Mutations in a helical minibinder against the mRNA interferase HigB

The binder covered a surface of bacterial HigB formed mainly by β-strands, with a loop and short helical segments at its edges. Nonpolar and aromatic side chains lay there among lysines and arginines. All structures and binding outcomes described here were computed, and none was measured in an experiment.

Target sequence: MHVISKKALQMFWVKHPQAKAPLEAWYRVVSLTGFEHFAAIKQTFNAADYVPPFTVFDVGGNNFRVIAVIHYNRQKLYIRHVFTHADYDRWSQTNRSKKP

Starting binder, 92 residues: QSREELRREYEVLLEVVEEIIADAIADVEDRDEIRRLRRIKRRLKRLLRRVRNEEFRKPLIDEADEALETAESLIEAAELEAEARERRRAAQ

In silico complex, binder last:
Amino acid sequence: MHVISKKALQMFWVKHPQAKAPLEAWYRVVSLTGFEHFAAIKQTFNAADYVPPFTVFDVGGNNFRVIAVIHYNRQKLYIRHVFTHADYDRWSQTNRSKKP
Amino acid sequence: QSREELRREYEVLLEVVEEIIADAIADVEDRDEIRRLRRIKRRLKRLLRRVRNEEFRKPLIDEADEALETAESLIEAAELEAEARERRRAAQ
């Protein structure tokens, strides 16, 4: 799956050096795998969650989150945010009222 | 029904990619690259309005796909250039 873009990860781990190894591992798995739907994501990333319209990845145990939008038909993954756990909680609280 | 689902998917894609482009503009220093990113950002914004307000048929879908491919190419070009610079440093 094409990840757009690795720069989003690099910008984050420059500020959070402990994130580099787990984010690089995540990037490698996603780049080498063709996921056809969210259930396939869940098989590889058991802690992944679908918070419409986003797919949320748990990276580096509970330490980091990657927020993505996935276009399965084109095999594209767009990184919208990379958060620490604390920043994700703050962002998530703001977005919880948007549930249908 | 399925047309409406497809419209919603394109609205999300166009909106998210526009936001990614906006963030990329803030971090890019090259003036020509910023100009190209701003141009595609404006096109994505206009396409989003058209997707919301027009009949969602193949010509509009094709325009959206073309704009998404252009945006991806500009983002990927910046990443490839960074990787090429790292390779040249490692080879010295």

In the starting model, V12, L13, V16, V17 and I20 of binder helix 1 lay against a patch made up of target P53, V69, H71, Y78 and R80, and binder E19 formed a salt bridge with R80. From helix 3, binder E69 paired with target R74, E72 contacted I4, R74, K76 and Y78, and I75 rested on I4. Each round mutated the best design so far, called the parent, and was compared with it.

Round 1. Once D27S was introduced, binding was expected to stay level with the parent. Binder D27, in helix 1, had only grazed target M11, and the serine made no lasting contact. Removing the charge from so marginal a position apparently cost little. The starting design remained the parent.

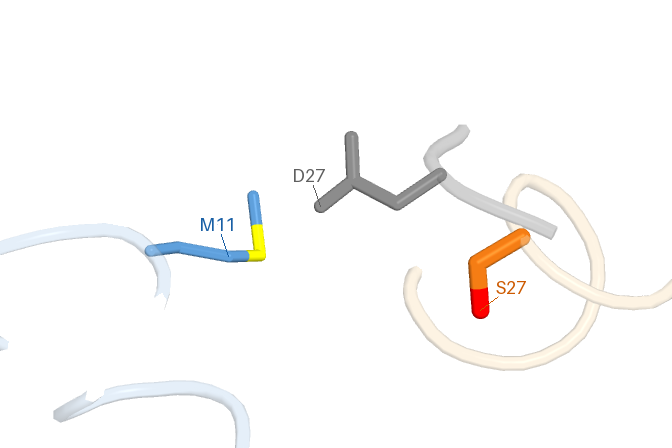
D27S near target M11, with the old side chain in gray, the new one in orange and target residues in blue. In every panel, a dashed line is a polar contact in that particular model; the description keeps to bonds found in a majority of the models.

Round 2. E72Q/A82Q, both in helix 3, seemed to enhance predicted affinity. Binder E72 had formed salt bridges with target R74 and K76 and a hydrogen bond to Y78. The neutral glutamine instead hydrogen-bonded to H2 and K76, while still lying against I4 and K76. Binder E69 also switched its salt bridge from R74 to K76. Position 82 had no stable contact as either alanine or glutamine. The visible changes thus centred on position 72, but neither mutation could be credited alone. Both were carried forward.

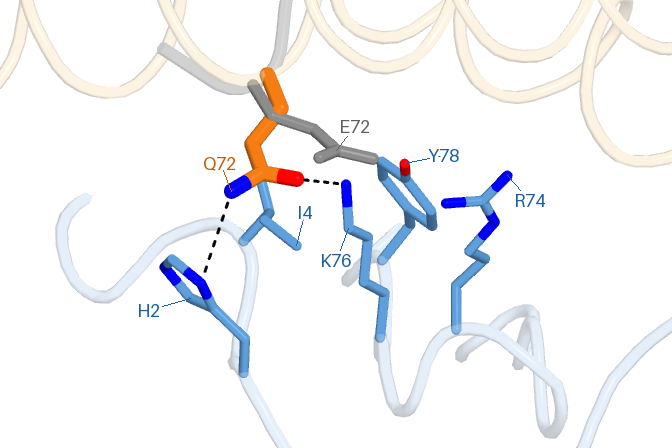
E72Q with target H2, I4, R74, K76 and Y78.

Round 3. With E76G, the computed affinity fell. Binder E76, in helix 3, had hydrogen-bonded to target H2, and glycine left no side chain to do so. Glycine also removes a negative charge and tends to destabilize helices, either of which may have contributed. New contacts from binder Y10 to target H71 and from binder Q72 to target H2 did not compensate, and the parent was kept.

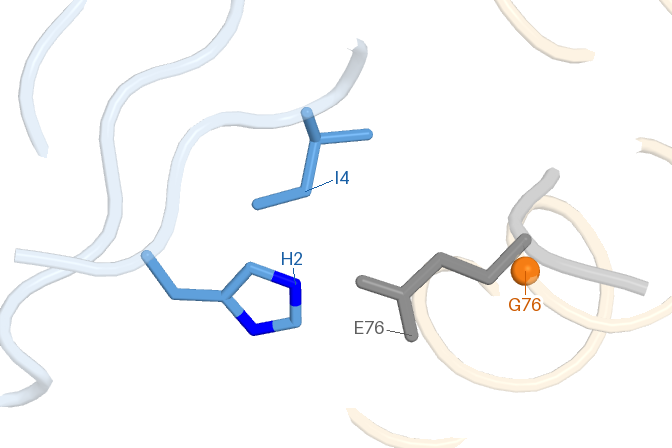
E76G with target H2 and I4.

Round 4. D65T gave a binder predicted to bind about as well as the parent. In helix 3, the salt bridge from binder D65 to target R74 gave way to simple packing by the threonine. Binder E69 picked up a bridge to R74, and binder I20 gained contact with target R80. The arginine therefore still had an acidic partner, which may explain the tolerance. D65T was not adopted.

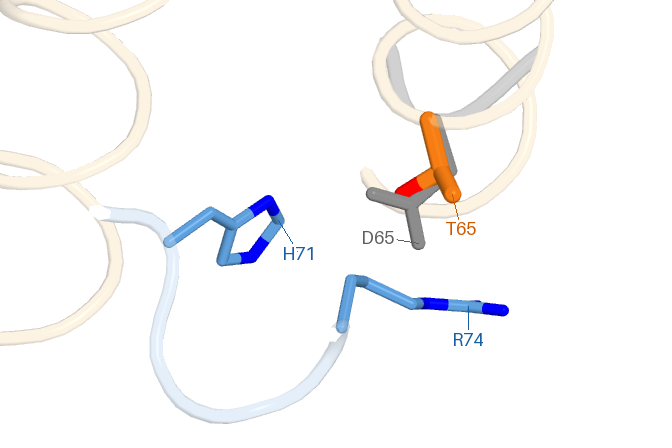
D65T with target H71 and R74.

Round 5. For the E76Q variant, binding was expected to decrease sharply. Glutamine has nearly the shape of glutamate, and it kept the hydrogen bond to target H2. Elsewhere, target R74 exchanged binder D65 for E69 as its partner, and the Y10 and Q72 contacts of round 3 reappeared. These contacts did not account for so large a drop. A plausible inference was that the negative charge at binder position 76 mattered on this basic surface, beyond the hydrogen bond itself. The parent retained E76.

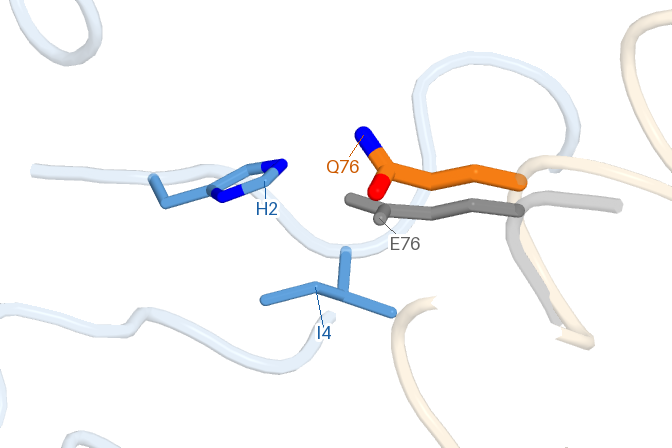
E76Q with target H2 and I4.

Round 6. E69L appeared to diminish the modelled affinity. Binder E69 had formed a salt bridge with target K76, whereas leucine only brushed that lysine. A nonpolar side chain cannot balance a positive charge, and this one offered almost no packing in exchange. The mutation was discarded.

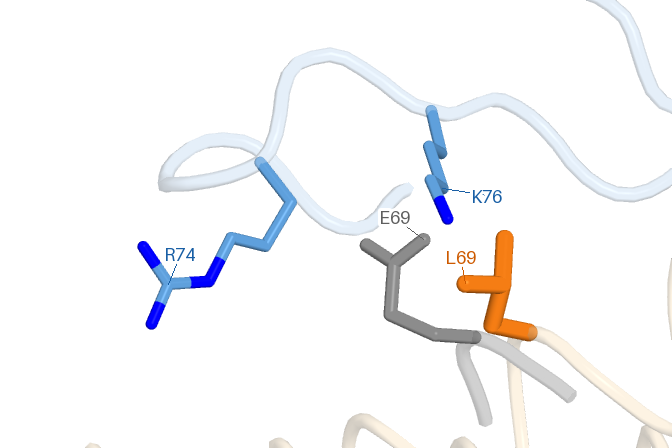
E69L with target R74 and K76.

Round 7. With I20V/E69Y, predicted affinity fell steeply. The variant could not be placed reliably on the target, so its contacts were unknown. In the parent, binder I20 had rested on target Y78 and binder E69 had paired with target K76. Valine shortened the first side chain, and tyrosine replaced the charge of the second with a bulky ring. Their separate effects could not be resolved, and neither was kept.

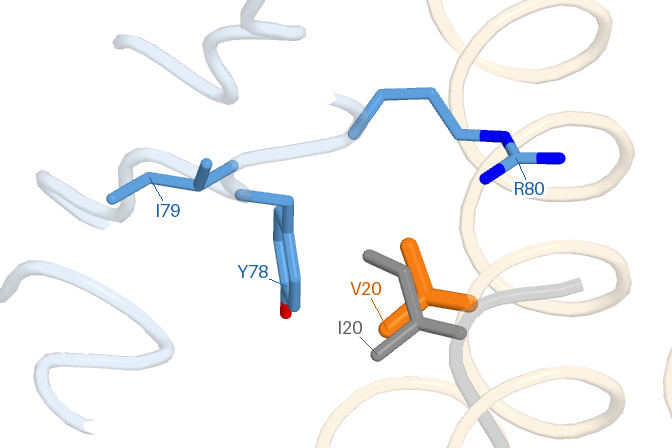
I20V with target Y78, I79 and R80.

Round 8. E69K was predicted to make the binder bind worse. The salt bridge to target K76 disappeared, and the new lysine made only glancing contact with it. Although the reversed charge could have repelled K76, leucine had also been unfavorable, so loss of the acidic partner was the simplest explanation for both results. The parent was unchanged.

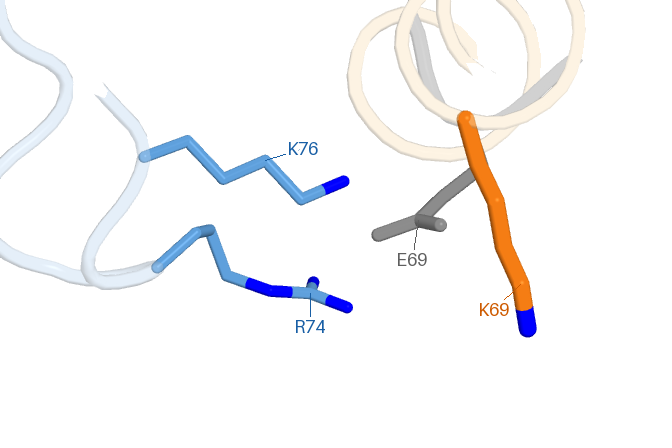
E69K with target R74 and K76.

Round 9. When D27K/E76H was introduced, binding was expected to drop far below that of the parent. Binder K27 lost the faint contact with target M11, and binder H76 did not hold the hydrogen bond to target H2. Binder Y10 gained a hydrogen bond to target H71. Earlier rounds made position 76 the likelier cause, but the pair removed two acids and added a base opposite a basic surface, so D27K may have contributed. Both were dropped.

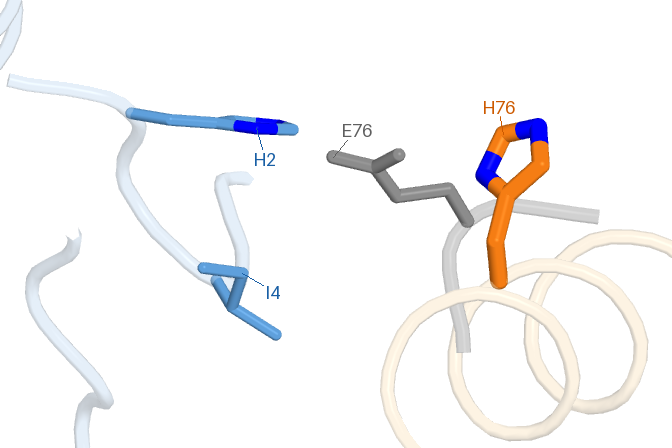
E76H with target H2 and I4.

Round 10. E76A seemed to diminish predicted affinity greatly. Binder A76 made no persistent contact, and the hydrogen bond to target H2 was lost. Alanine favors helices, so helix destabilization was an unlikely common cause of the losses at this position. Every replacement had, however, removed the carboxylate. The contacts did not explain why glycine had cost less than alanine. E76 stayed in the parent.

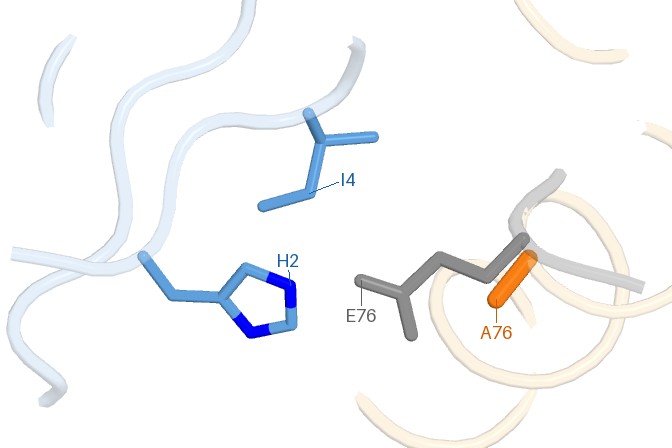
E76A with target H2 and I4.

Round 11. With V12F, the computed affinity rose. In the parent, V12 of binder helix 1 had touched target P53, and the larger phenylalanine reached both P52 and P53. Aromatic rings pack well against proline rings, which probably suited this loop. Binder V16 gained contacts with target P53 and F54, and binder Y10 hydrogen-bonded to target H71, although binder I20 lost its contact with Y78. The variant became the parent.

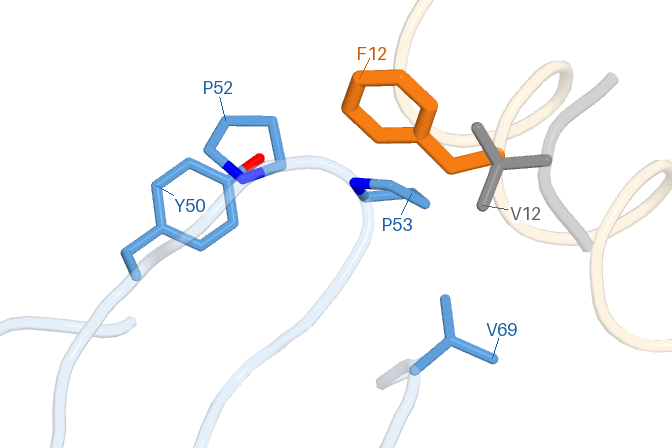
V12F with target Y50, P52, P53 and V69.

Round 12. Q72D was predicted to make the binder bind better. Binder Q72 had hydrogen-bonded to target H2 and K76. The aspartate gave up the H2 bond but formed salt bridges with both R74 and K76, hydrogen-bonded to Y78, and packed against I4, K76 and Y78. Binder E69 added a bridge to R74 and binder I20 returned to Y78, while F12 lost target P52 and V16 lost P53 and F54.

A short acid appeared to suit this cluster of basic side chains. Charge alone was probably not the whole reason, since the original glutamate had made similar bonds and its replacement had been part of a predicted gain in round 2. The two acids were never compared in the same background. Q72D was carried forward.

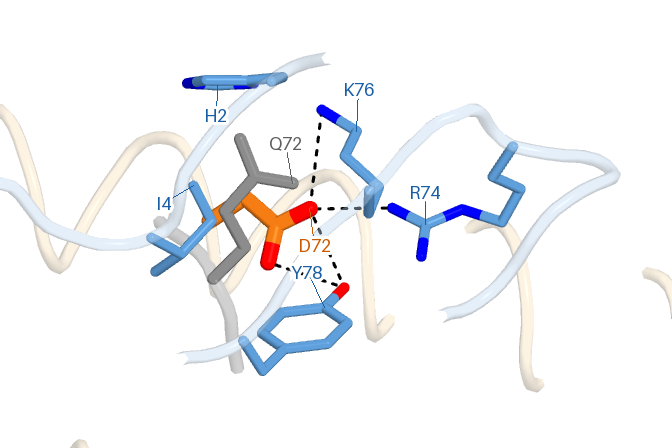
Q72D with target H2, I4, R74, K76 and Y78.

Round 13. For the V17M/E69W variant, binding was expected to decrease severely. No dependable bound arrangement emerged. Binder V17 had lain against target Y78, and binder E69 had by now bridged both R74 and K76. Losing that acid fitted the earlier results at position 69, but the longer methionine might also have disturbed the packing on Y78. The two effects were not separated, and the parent was kept.

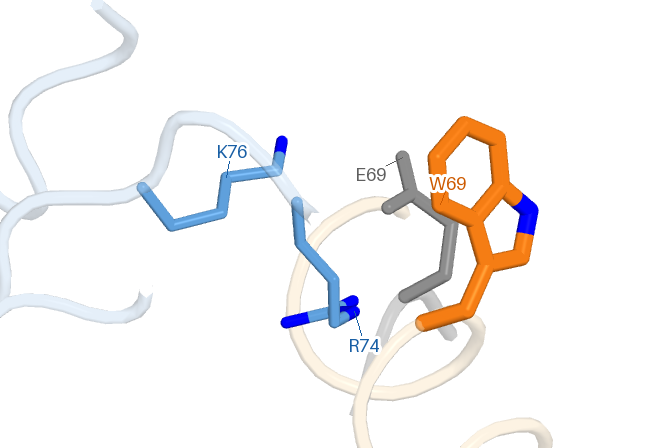
E69W with target R74 and K76.

Round 14. V16A seemed to leave the modelled affinity intact. The alanine in binder helix 1 still touched target V69 and R80, as valine had, and binder E86 gained a salt bridge with target K7. A smaller nonpolar side chain apparently sufficed here. With no clear advantage, V16A was not adopted.

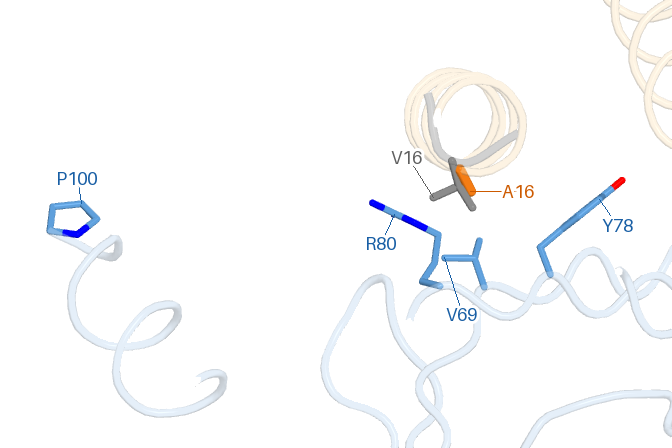
V16A with target V69, Y78, R80 and P100.

Round 15. With D23E, predicted affinity stayed about where it was. Binder D23, in helix 1, had formed a salt bridge with target R80, which the longer glutamate did not maintain. Binder F12 replaced L13 against target V69, and binder Y10 lost its hydrogen bond to H71. The D23 bridge seemed dispensable, perhaps because binder E19 also paired with R80. The parent was retained.

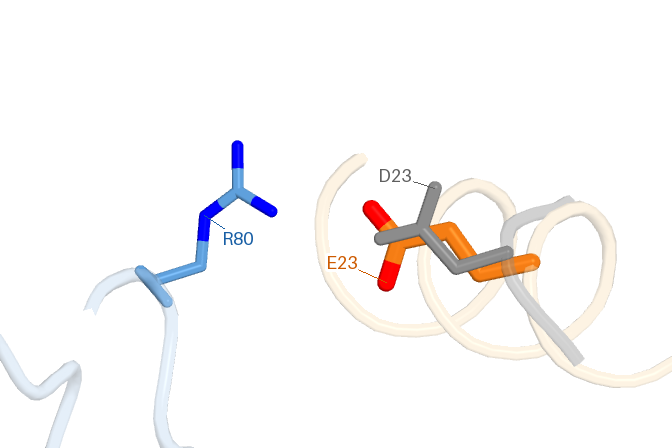
D23E with target R80.

Round 16. I20W was predicted to make the binder bind much worse. Binder I20 had contacted target Y78, and tryptophan extended this to I4 and I79. Binder F12 gained contact with target V69, and binder D65 and L68 made new contacts with R74. However, three helix 1 contacts were lost: Y10's hydrogen bond to H71, L13 on V69 and V16 on R80. The large ring may have wedged the helix out of its close fit. The mutation was discarded.

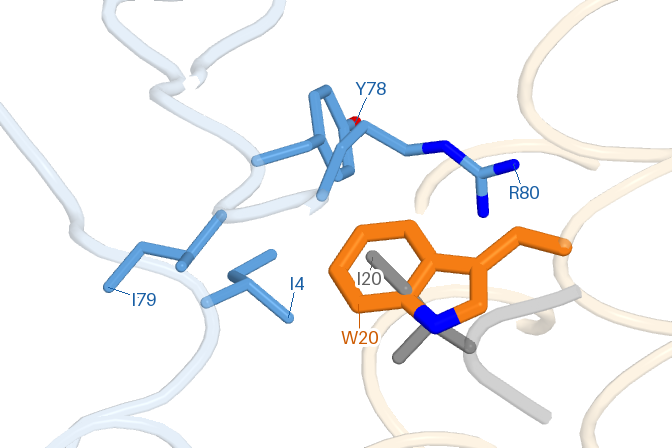
I20W with target I4, Y78, I79 and R80.

Round 17. Once L13R was introduced, binding was expected to decrease strongly. Binder L13 had sat among target V69, H71 and Y78. Arginine touched only H71, to which it hydrogen-bonded, and the binder shifted on the target. Binder Y10, V16 and I20 lost their packing on H71, V69 and Y78, respectively, while I20 moved onto I4 and binder D65 paired with target R74. A long, charged side chain was probably a poor match for this largely nonpolar site. The parent was kept.

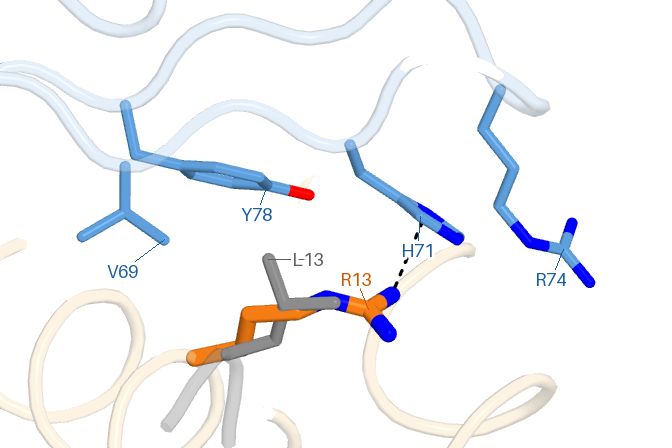
L13R with target V69, H71, R74 and Y78.

The best design was the one obtained in round 12, which differed from the start by V12F/E72D/A82Q. It was predicted to bind far better than the starting binder, and its interface was modelled with confidence.

Final binder: QSREELRREYEFLLEVVEEIIADAIADVEDRDEIRRLRRIKRRLKRLLRRVRNEEFRKPLIDEADEALETADSLIEAAELEQEARERRRAAQ

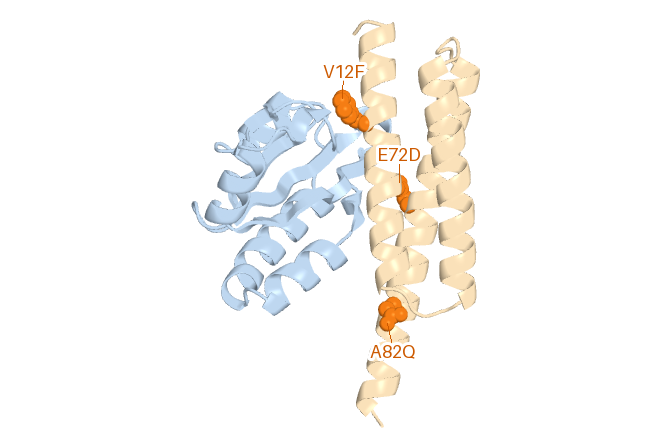
The final complex, with the target in pale blue, the binder in pale orange and side chains that differ from the start as orange spheres.

Overall, the predictions favored nonpolar packing from binder helix 1 combined with acidic side chains on helix 3. In helix 1, they favored an aromatic ring at position 12 against the target loop at P53, leucine at 13 among V69, H71 and Y78, and isoleucine rather than tryptophan at 20. Position 16 accepted either valine or alanine. In helix 3, they favored glutamate at 69 and aspartate at 72, facing target R74 and K76, and glutamate at 76 beside target H2. Binder Y10, V17, E19, I75 and E79 also made contacts in the final model but were not tested individually. The conservative or polar mutations D23E, D27S and D65T were tolerated. The predictions argued against removing the acid at 69 or 76, placing arginine at 13, or crowding position 20, even where the replacement kept a hydrogen bond or added contacts.